Student: The target is a DUF3617 family protein from Hansschlegelia.

Target sequence: MTAGFLRASLAAALGLALGCSPAWAENPFAGTWAPSCDPAPAKVVDNKLATLVFLDGAVKFSDFQCEILGWRKQGKRYRSELTCFKKGAEPVKRELAVRQIGEKLKVVVSEGAYAKILERCGN

Starting nanobody, numbered sequentially: QVQLQESGGGLVQPGGSLRLSCAASGFTIINMETRWYRQAPGEEREFVAFISGGLGITNYADSVKGRFTISRDNGKNTLYLQMNSLKPEDTAVYFCVAQDASGNESWGQGTQVTVSS

Structure prediction before any mutation:
Amino acid sequence: MTAGFLRASLAAALGLALGCSPAWAENPFAGTWAPSCDPAPAKVVDNKLATLVFLDGAVKFSDFQCEILGWRKQGKRYRSELTCFKKGAEPVKRELAVRQIGEKLKVVVSEGAYAKILERCGN
Amino acid sequence: QVQLQESGGGLVQPGGSLRLSCAASGFTIINMETRWYRQAPGEEREFVAFISGGLGITNYADSVKGRFTISRDNGKNTLYLQMNSLKPEDTAVYFCVAQDASGNESWGQGTQVTVSS
């Protein structure tokens, strides 16, 4: 473990009350995520429907487009409030929870909007 | 205190255009979620347009999509609604709304738009 890694870890822990966040914590999940990045032909449609895309400051899944309002790390979990909308509808608030499980993510959006275990695609 | 003031309403013929303005005082709207609503007499208030505080992501009611454009001018601390191809059913009082990160909303007083031959 390098001194830089230990210092960054301690700064994140010590900075909980001060709001200090490393740059990598602000966009930790960018990319396309799906239950399977190479699904069998019979499962391609279901896999596309469950695909989630993290963008810089945003997340898309199902028919929602959401703005990520700010990450908070709580133990092994990342949380953010979201402002989400479907085409033609006024915005609604949701909560995003992400837990990294090895190279996969467990992603949950509140009010039953989303819940899947995903692998990163195309990286 | 925090205030929103709409302007730019008026009478216009069908097919015409208007640009509504919503000037903010007492706060900066640049990083706030902002929206337009409208209400015709005897009807419930209807969502028109939204622009997000951070990324400027926009969304529109289906009834106005392609005709209306929401935007902000950072230098003037002002939200806009450009309304093109106006129809009689667009007749309403239009309200702007700003919402802070805590969920507190500020509403303007409204501006009348009338689309009539």
């Amino acid at each position: 473990m390098t001194a830089g890694f230990l210092r960054a870890s301690l700064a994140a822990a010590l900075g909980l009350a001060l709001g200090c966040s490393p740059a990598w914590a602000e966009n930790p999940f960018a990319g396309t995520w799906a239950p399977s990045c190479d699904p069998a032909p019979a499962k391609v449609v279901d896999n596309k429907l469950a695909t989630l895309v993290f963008l810089d400051g945003a997340v898309k899944f199902s028919d929602f487009q959401c703005e990520i309002l700010g990450w908070r790390k709580q133990g092994k979990r990342y949380r953010s409030e979201l402002t989400c909308f479907k085409k033609g509808a006024e915005p609604v608030k949701r909560e995003l929870a992400v837990r990294q499980i090895g190279e996969k993510l467990k992603v949950v959006v509140s009010e039953g909007a989303y819940a899947k275990i995903l692998e990163r695609c195309g990286n | 205190q925090v205030q929103l003031q709409e302007s730019g309403g008026g009478l216009v013929q069908p097919g015409g255009s208007l640009r509504l303005s919503c000037a903010a005082s007492g706060f900066t709207i640049i990083n706030m979620e902002t929206r337009w609503y409208r209400q015709a007499p005897g009807e419930e208030r209807e969502f028109v347009a939204f622009i997000s505080g951070g990324l400027g992501i926009t969304n529109y009611a289906d009834s106005v999509k392609g005709r209306f454009t929401i935007s902000r001018d950072n230098g003037k601390n002002t939200l806009y609604l450009q309304m093109n191809s106006l129809k009689p059913e667009d007749t309403a009082v239009y309200f702007c709304v700003a919402q802070d990160a805590s969920g507190n909303e500020s509403w303007g007083q409204g501006t009348q738009v009338t689309v009539s031959s």

Tutor: All structures and binding outcomes here are computational estimates, and none has been measured.

Student: The first design carries R35→L in CDR1, with L55→F and N59→V in CDR2. R35 rests on target P91, L55 on target G57 and E67, and N59 lies against target F85 while hydrogen-bonding to the backbone of K86, G88 and A89. How does predicted affinity change?

Tutor: It falls sharply, with no reliable binding pose, so the starting nanobody remains our reference. Phenylalanine may crowd its site, and valine cannot make asparagine's side-chain hydrogen bonds, but the causes cannot be separated.

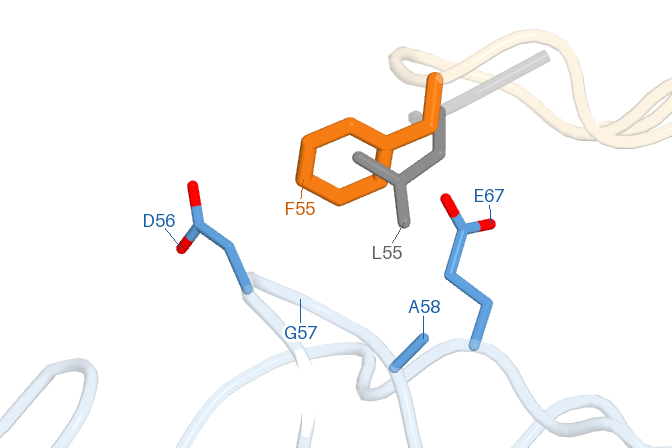
L55→F laid onto the earlier pose near target G57 and E67, with the old side chain gray, the new one orange and target residues blue. In every panel, a dashed line is a polar contact in that particular model; some don't hold up in repeat predictions, and the text doesn't count them.

Student: Next come E33→I, F50→L and T58→V. E33 hydrogen-bonds to target T83 and forms a salt bridge with K93, F50 covers target T83, F85 and P91, and T58 grazes F85. What is the predicted effect?

Tutor: Negative, strongly so. No dependable pose emerges. Leucine may cover the target's nonpolar patch less well than a broad aromatic ring, though the other mutations could contribute.

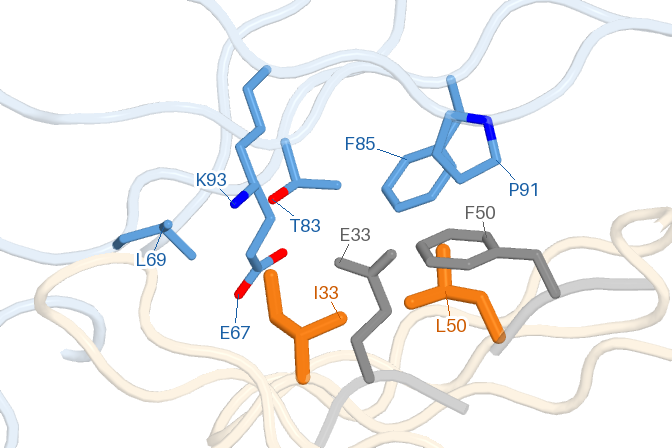
E33→I and F50→L beside target T83, F85, P91 and K93.

Student: Do S52→T, G54→N and A101→R impair binding? S52 and the G54 backbone hydrogen-bond to target E67, while A101, in CDR3, has no steady contact.

Tutor: No, predicted binding improves, and this becomes the reference. T52 and N54 keep those bonds and add packing against E67, and the binder's G53 backbone bonds to it too. R101 reaches target L69, touching it and bonding to its backbone. Although F50 loses target T83, the fuller enclosure of E67 and the new CDR3 contact plausibly help together.

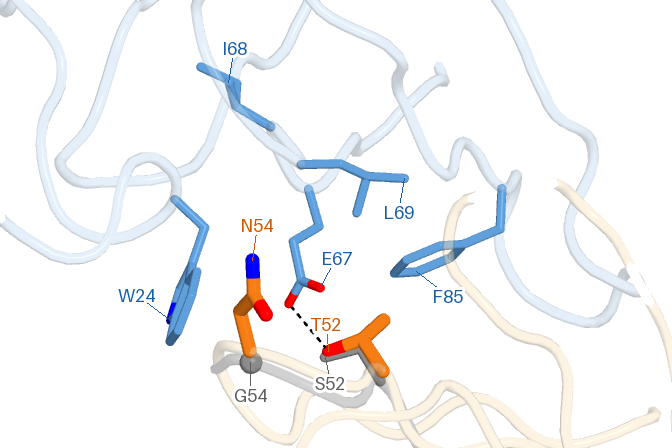
G54→N and S52→T around target E67, I68 and L69.

Student: Take T52→F, N54→I and I57→L. T52 and N54 hold target E67, and I57 leans on target F85. Is that a stronger binder than the reference, or a weaker one?

Tutor: A much weaker one, by prediction, without a credible pose. Phenylalanine removes the hydroxyl that bonded to E67 and adds considerable bulk, which makes it a reasonable suspect.

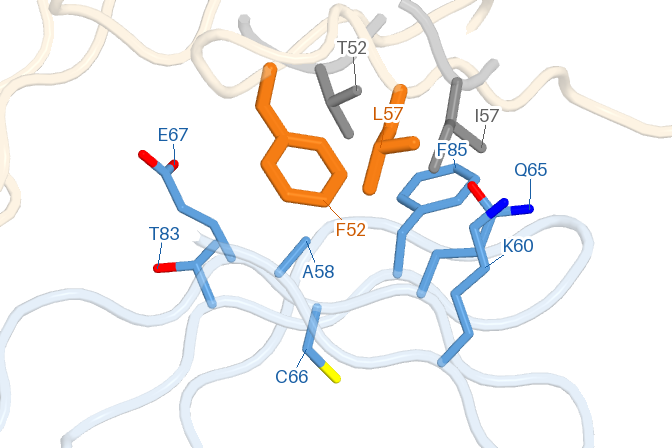
T52→F and I57→L near target Q65, E67 and F85.

Student: Could F50→A, T52→S and L55→R cost the binder some grip? F50 sits on target F85 and P91, T52 bonds to target E67, and L55 touches target G57 and E67.

Tutor: Yes, the modelled grip loosens greatly, and the pose is uncertain. Serine already served at 52 in the starting binder, so I suspect the missing ring at 50 or the long, charged arginine at 55.

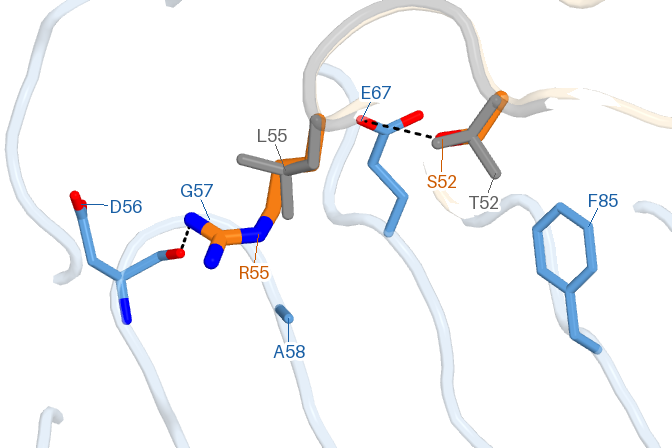
L55→R and T52→S near target D56, G57 and E67.

Student: Would R35→A, G53→Y and I57→F outcompete the reference? R35 touches target P91, the G53 backbone bonds to target E67, and I57 meets target F85.

Tutor: No, it is predicted to lose badly. Y53 finds target L69 and F57 spreads over target A58, Q65 and F85, but the pose shifts. A35 loses its contact, the bond from 53 to E67 disappears, and binder E33 approaches the like-charged E67. The added rings may displace the loop despite their extra contacts.

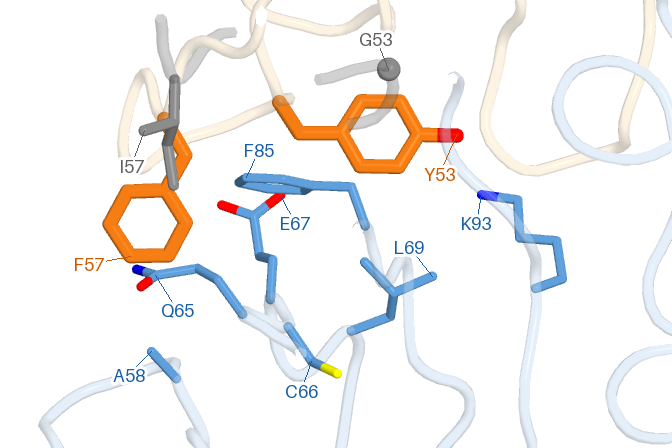
I57→F and G53→Y near target Q65, E67, L69 and F85.

Student: Consider N54→G with I57→L, where N54 packs and bonds against target E67 and I57 touches target F85. What happens to predicted affinity?

Tutor: It holds about steady, and the reference stays. G54 keeps the backbone bond, and L57 reaches target Q65 and E67 as well as F85. That may offset the lost packing at 54, the lost G53 bond and R101's lost packing against target L69.

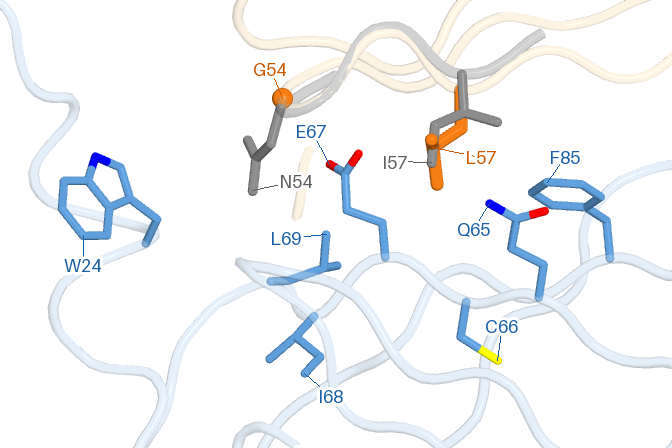
I57→L and N54→G beside target Q65, E67 and F85.

Student: Now E33→L, G53→A and I57→L. E33 contacts target T83 and P91 and pairs with K93, G53 bonds to target E67, and I57 rests on target F85. The predicted effect?

Tutor: Positive, making this the reference. L33 lies against T83 and P91, A53 keeps the backbone bond, and L57 covers target Q65 and F85. R101 also gains a salt bridge with target E81. The K93 pairing is evidently dispensable here. Leucine may suit the surface by P91, and alanine may steady the loop, but neither is tested alone.

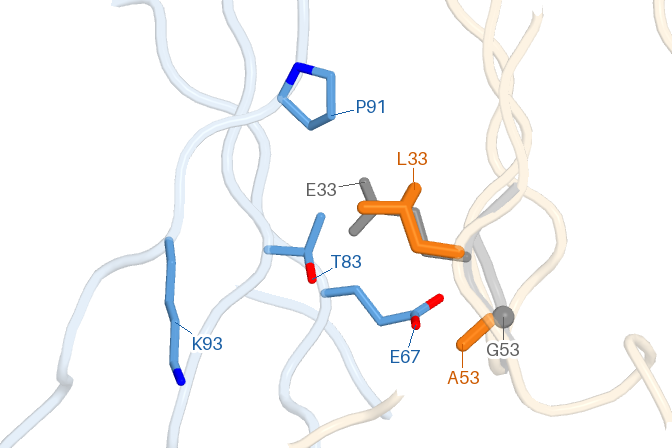
E33→L and G53→A with target E67, T83, P91 and K93.

Student: Do L55→H, T58→M and R101→H impair binding? L55 contacts target G57, A58 and E67, and T58 skims target F85. R101 touches target L69, bonds to the G70 backbone and pairs with E81, close to the like-charged R72.

Tutor: Yes, predicted binding is severely impaired. H55 loses A58, M58 still only skims F85, and H101 trades arginine's contacts for a backbone bond to target K93. A polar ring may fit poorly at 55, but the contacts don't single out a cause.

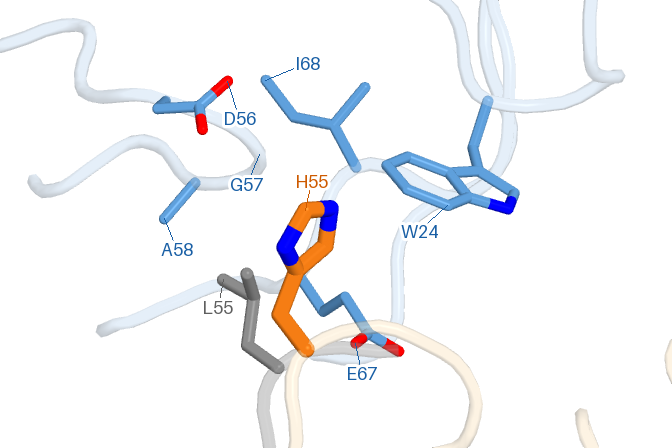
L55→H among target W24, G57, A58 and E67.

Student: Is N54→I, L57→S and N59→L a stronger or weaker combination? N54 holds target E67, L57 covers target Q65 and F85, and N59 bonds to the target's K86–A89 loop.

Tutor: Far weaker in the prediction, with no trustworthy pose. Serine probably leaves F85 poorly covered, while leucine brings nonpolar bulk to backbone groups that favor hydrogen-bond partners.

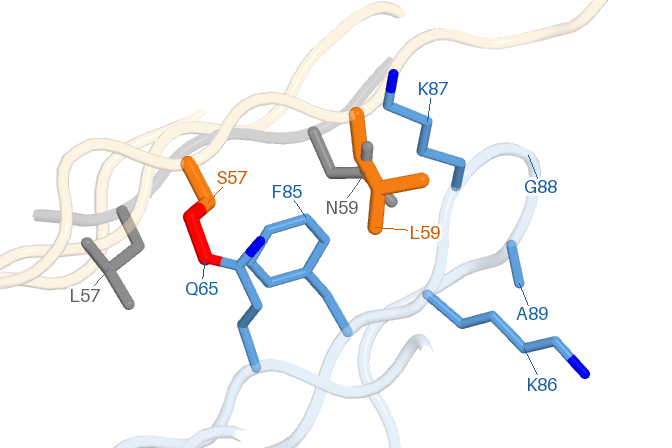
N59→L and L57→S by target Q65, F85 and the K86–A89 loop.

Student: Could F50→I with N59→D loosen the grip? F50 spans target F85, E90 and P91, and N59 bonds to the neighboring loop.

Tutor: Yes, the computed grip is much looser, and no clear pose forms. Isoleucine lacks the flat ring. Aspartate resembles asparagine in shape, but its charged side chain cannot donate hydrogen bonds and could repel backbone carbonyls.

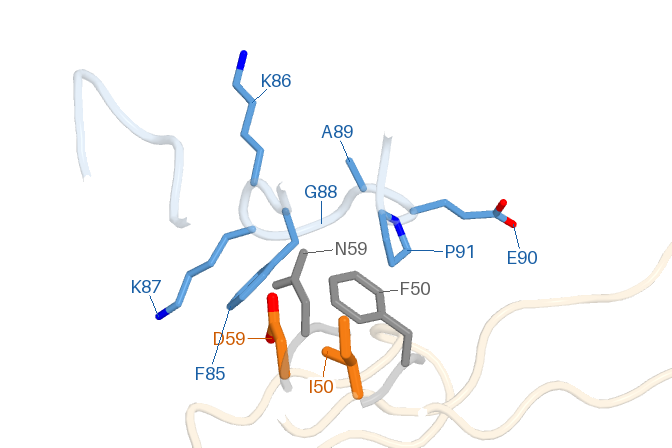
N59→D and F50→I near target F85, G88, E90 and P91.

Student: Would L55→Y, N59→M and R101→Y outcompete the reference? L55 sits by target G57, A58 and E67, N59 by target F85 and its loop, and R101 by target L69 and E81.

Tutor: No, it is expected to lose heavily, and its placement is unresolved. As with phenylalanine and histidine, a ring at 55 accompanies a large drop, though again with other mutations present.

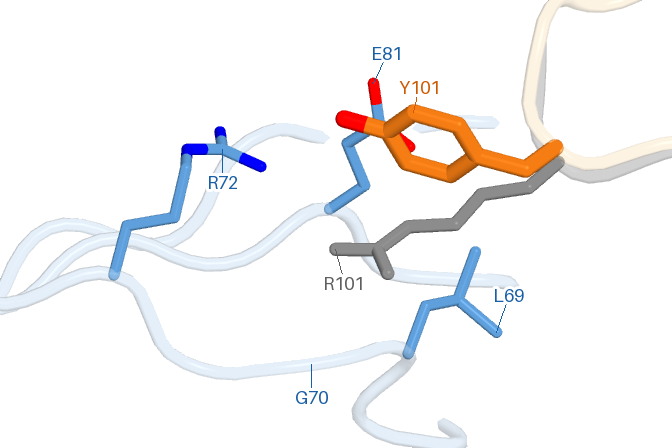
R101→Y laid onto the earlier pose near target L69, R72 and E81.

Student: Here are F50→L, R101→E and S102→A. F50 covers target F85, E90 and P91, R101 pairs with target E81, and S102 brushes target K93. Where does predicted affinity go?

Tutor: Steeply down, without a convincing pose. Glutamate at 101 could repel E81, and the ring at 50 is missing again. Either might be responsible.

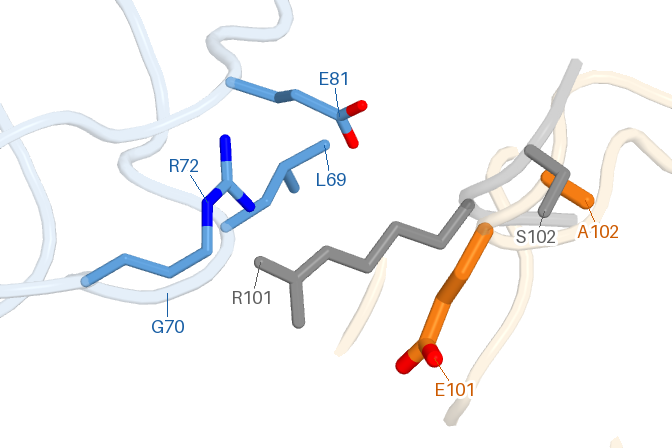
R101→E and S102→A laid onto the earlier pose, with target L69, R72 and E81.

Student: L55→A and L57→E replace the leucines on target G57, A58 and E67, and on target Q65 and F85, respectively. A verdict on the predicted effect?

Tutor: Negative, by a wide margin, with no settled pose. Alanine probably fills too little space, and glutamate would put a negative charge beside nonpolar F85 and acidic E67.

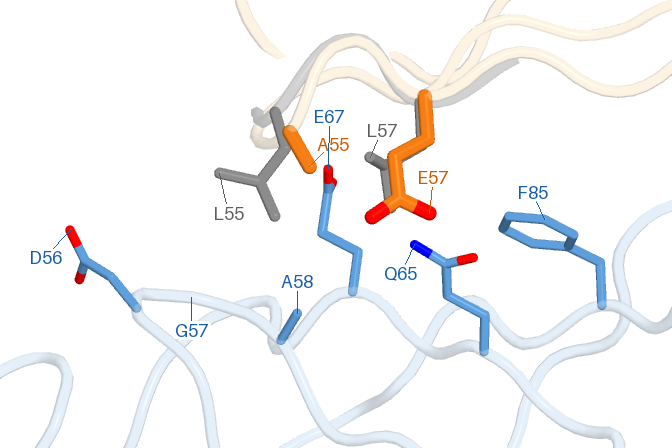
L55→A and L57→E laid onto the earlier pose near target G57, Q65, E67 and F85.

Student: Do N59→G and R101→N impair binding? N59 touches target F85 and bonds to the loop backbone, while R101 contacts target L69, G70 and E81.

Tutor: No, predicted binding is left about intact, and the reference is unchanged. G59 has no steady contact, while N101 keeps L69 and makes a backbone bond to target K93. So neither N59's bonds nor the E81 salt bridge is indispensable. Perhaps an empty space at 59 is easier to tolerate than a mismatched side chain.

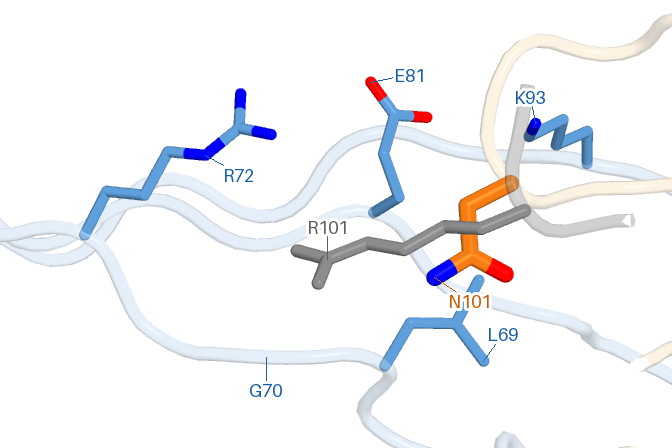
R101→N with target L69, E81 and K93.

Student: What about L55→I, T58→W and N59→Q, stronger or weaker? L55 meets target G57, A58 and E67, T58 hardly reaches target F85, and N59 bonds to the loop after it.

Tutor: Weaker, according to the prediction. I55 loses A58, and W58 adds almost no contact. Q59 lies against target F85, K87 and G88 without the hydrogen bonds. Since glycine was tolerated there, awkward extra length seems likelier than the lost bonds alone, and the other mutations may matter too.

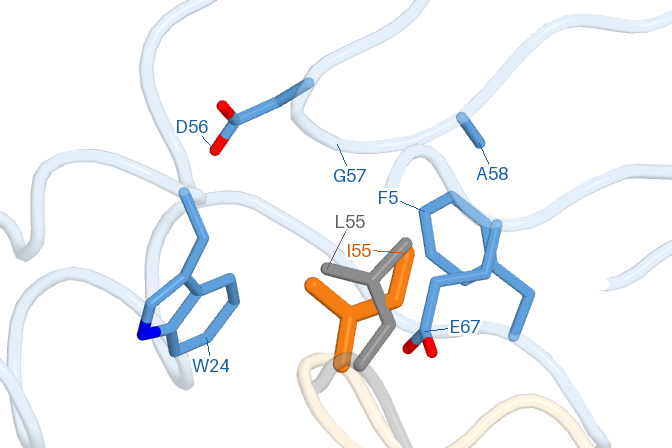
L55→I, with the old binder laid onto the new pose, near target W24, G57, A58 and E67.

Student: Could M32→K and L55→V cost some grip? M32, in CDR1, has no steady contact, and L55 touches target G57, A58 and E67.

Tutor: No, the predicted grip tightens, and this becomes the reference. V55 gives up A58 but meets target W24, keeping G57 and its backbone bond to E67. Binder L57 gains target E67 and binder K65 touches target K87, while L33 loses target T83. Compact valine may seat the loop better. K32 makes no steady contact, but an indirect contribution remains possible.

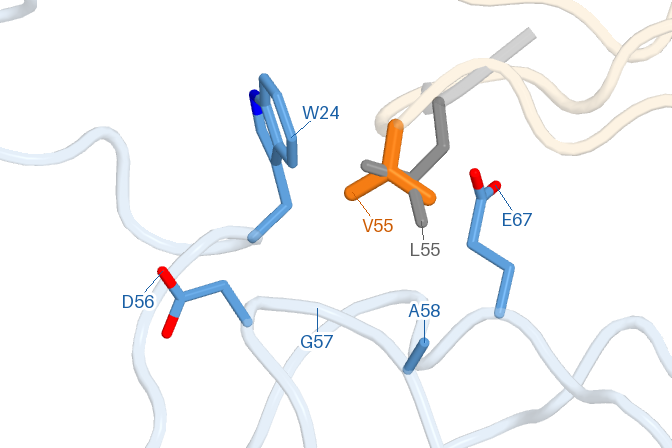
L55→V beside target W24, G57 and E67.

Student: Would T52→R, A53→Q and R101→Y outcompete the reference? T52 and A53 bond to target E67, and R101 contacts target L69 and E81.

Tutor: No, it should lose by a long way, judging by the prediction, which finds no reliable pose. Arginine complements E67 in charge, but long side chains at 52 and 53 probably cannot fit around it.

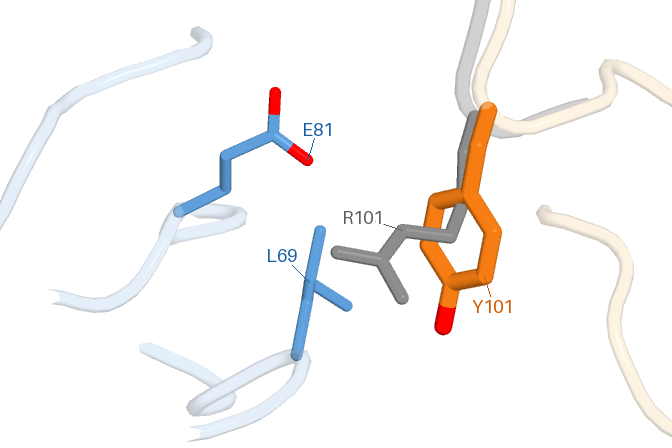
R101→Y laid onto the earlier pose beside target L69 and E81.

Student: Take F50→I and A53→Y. F50 covers target F85, E90 and P91, and the A53 backbone bonds to target E67. How does predicted affinity respond?

Tutor: It falls a long way. I50 retains only P91. Y53 keeps its bond and packs against target E67 and L69, but N54 loses its packing on E67, and R101 its salt bridge with target E81. Reduced coverage at 50 and crowding at 53 could both contribute.

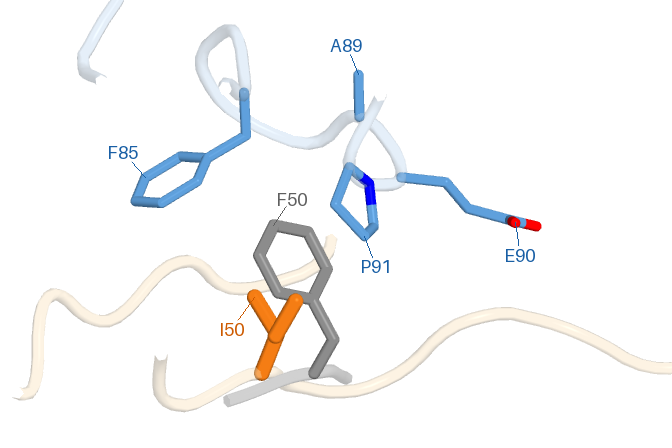
F50→I over target F85, E90 and P91.

Student: Which design is best overall, and what does this target want?

Tutor: The best carries M32→K, E33→L, S52→T, G53→A, G54→N, L55→V, I57→L and A101→R. It is predicted to bind far better than the start, with a confidently modelled interface.

Its sequence: QVQLQESGGGLVQPGGSLRLSCAASGFTIINKLTRWYRQAPGEEREFVAFITANVGLTNYADSVKGRFTISRDNGKNTLYLQMNSLKPEDTAVYFCVAQDRSGNESWGQGTQVTVSS

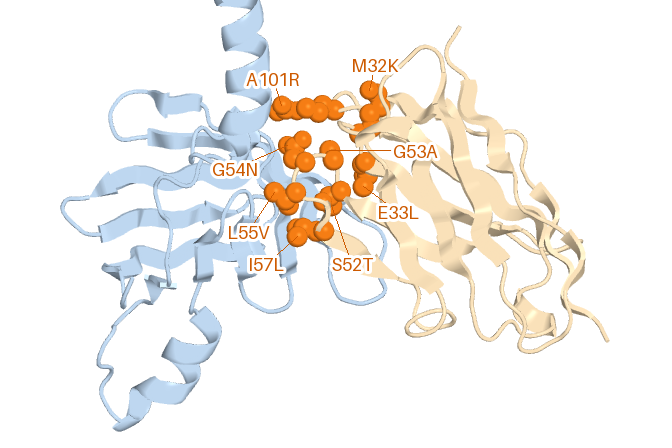
The final complex, with the target pale blue, the binder pale orange and side chains that differ from the start as orange spheres.

Tutor: The predictions favor a compact CDR2 wrapped around target E67, with a small hydroxyl side chain at 52 and backbone hydrogen bonds from 53 to 55. Alanine suits 53, asparagine or glycine 54, and valine 55, beside target W24.

They also favor nonpolar cover for target F85 and P91, from binder F50, L57 and L33. Every design replacing F50 fares far worse, though none changes it alone. Framework Y37 and F47 support this patch at target E90. Binder N59 fits the adjoining loop backbone, and R101 reaches target L69 and E81, although glycine and asparagine, respectively, are tolerated together.

The predictions argue against bulk at 52 and 53, rings at 55, polar residues at 57, and larger, greasy or acidic side chains at 59. Since the mutations come in groups, these preferences remain inferences.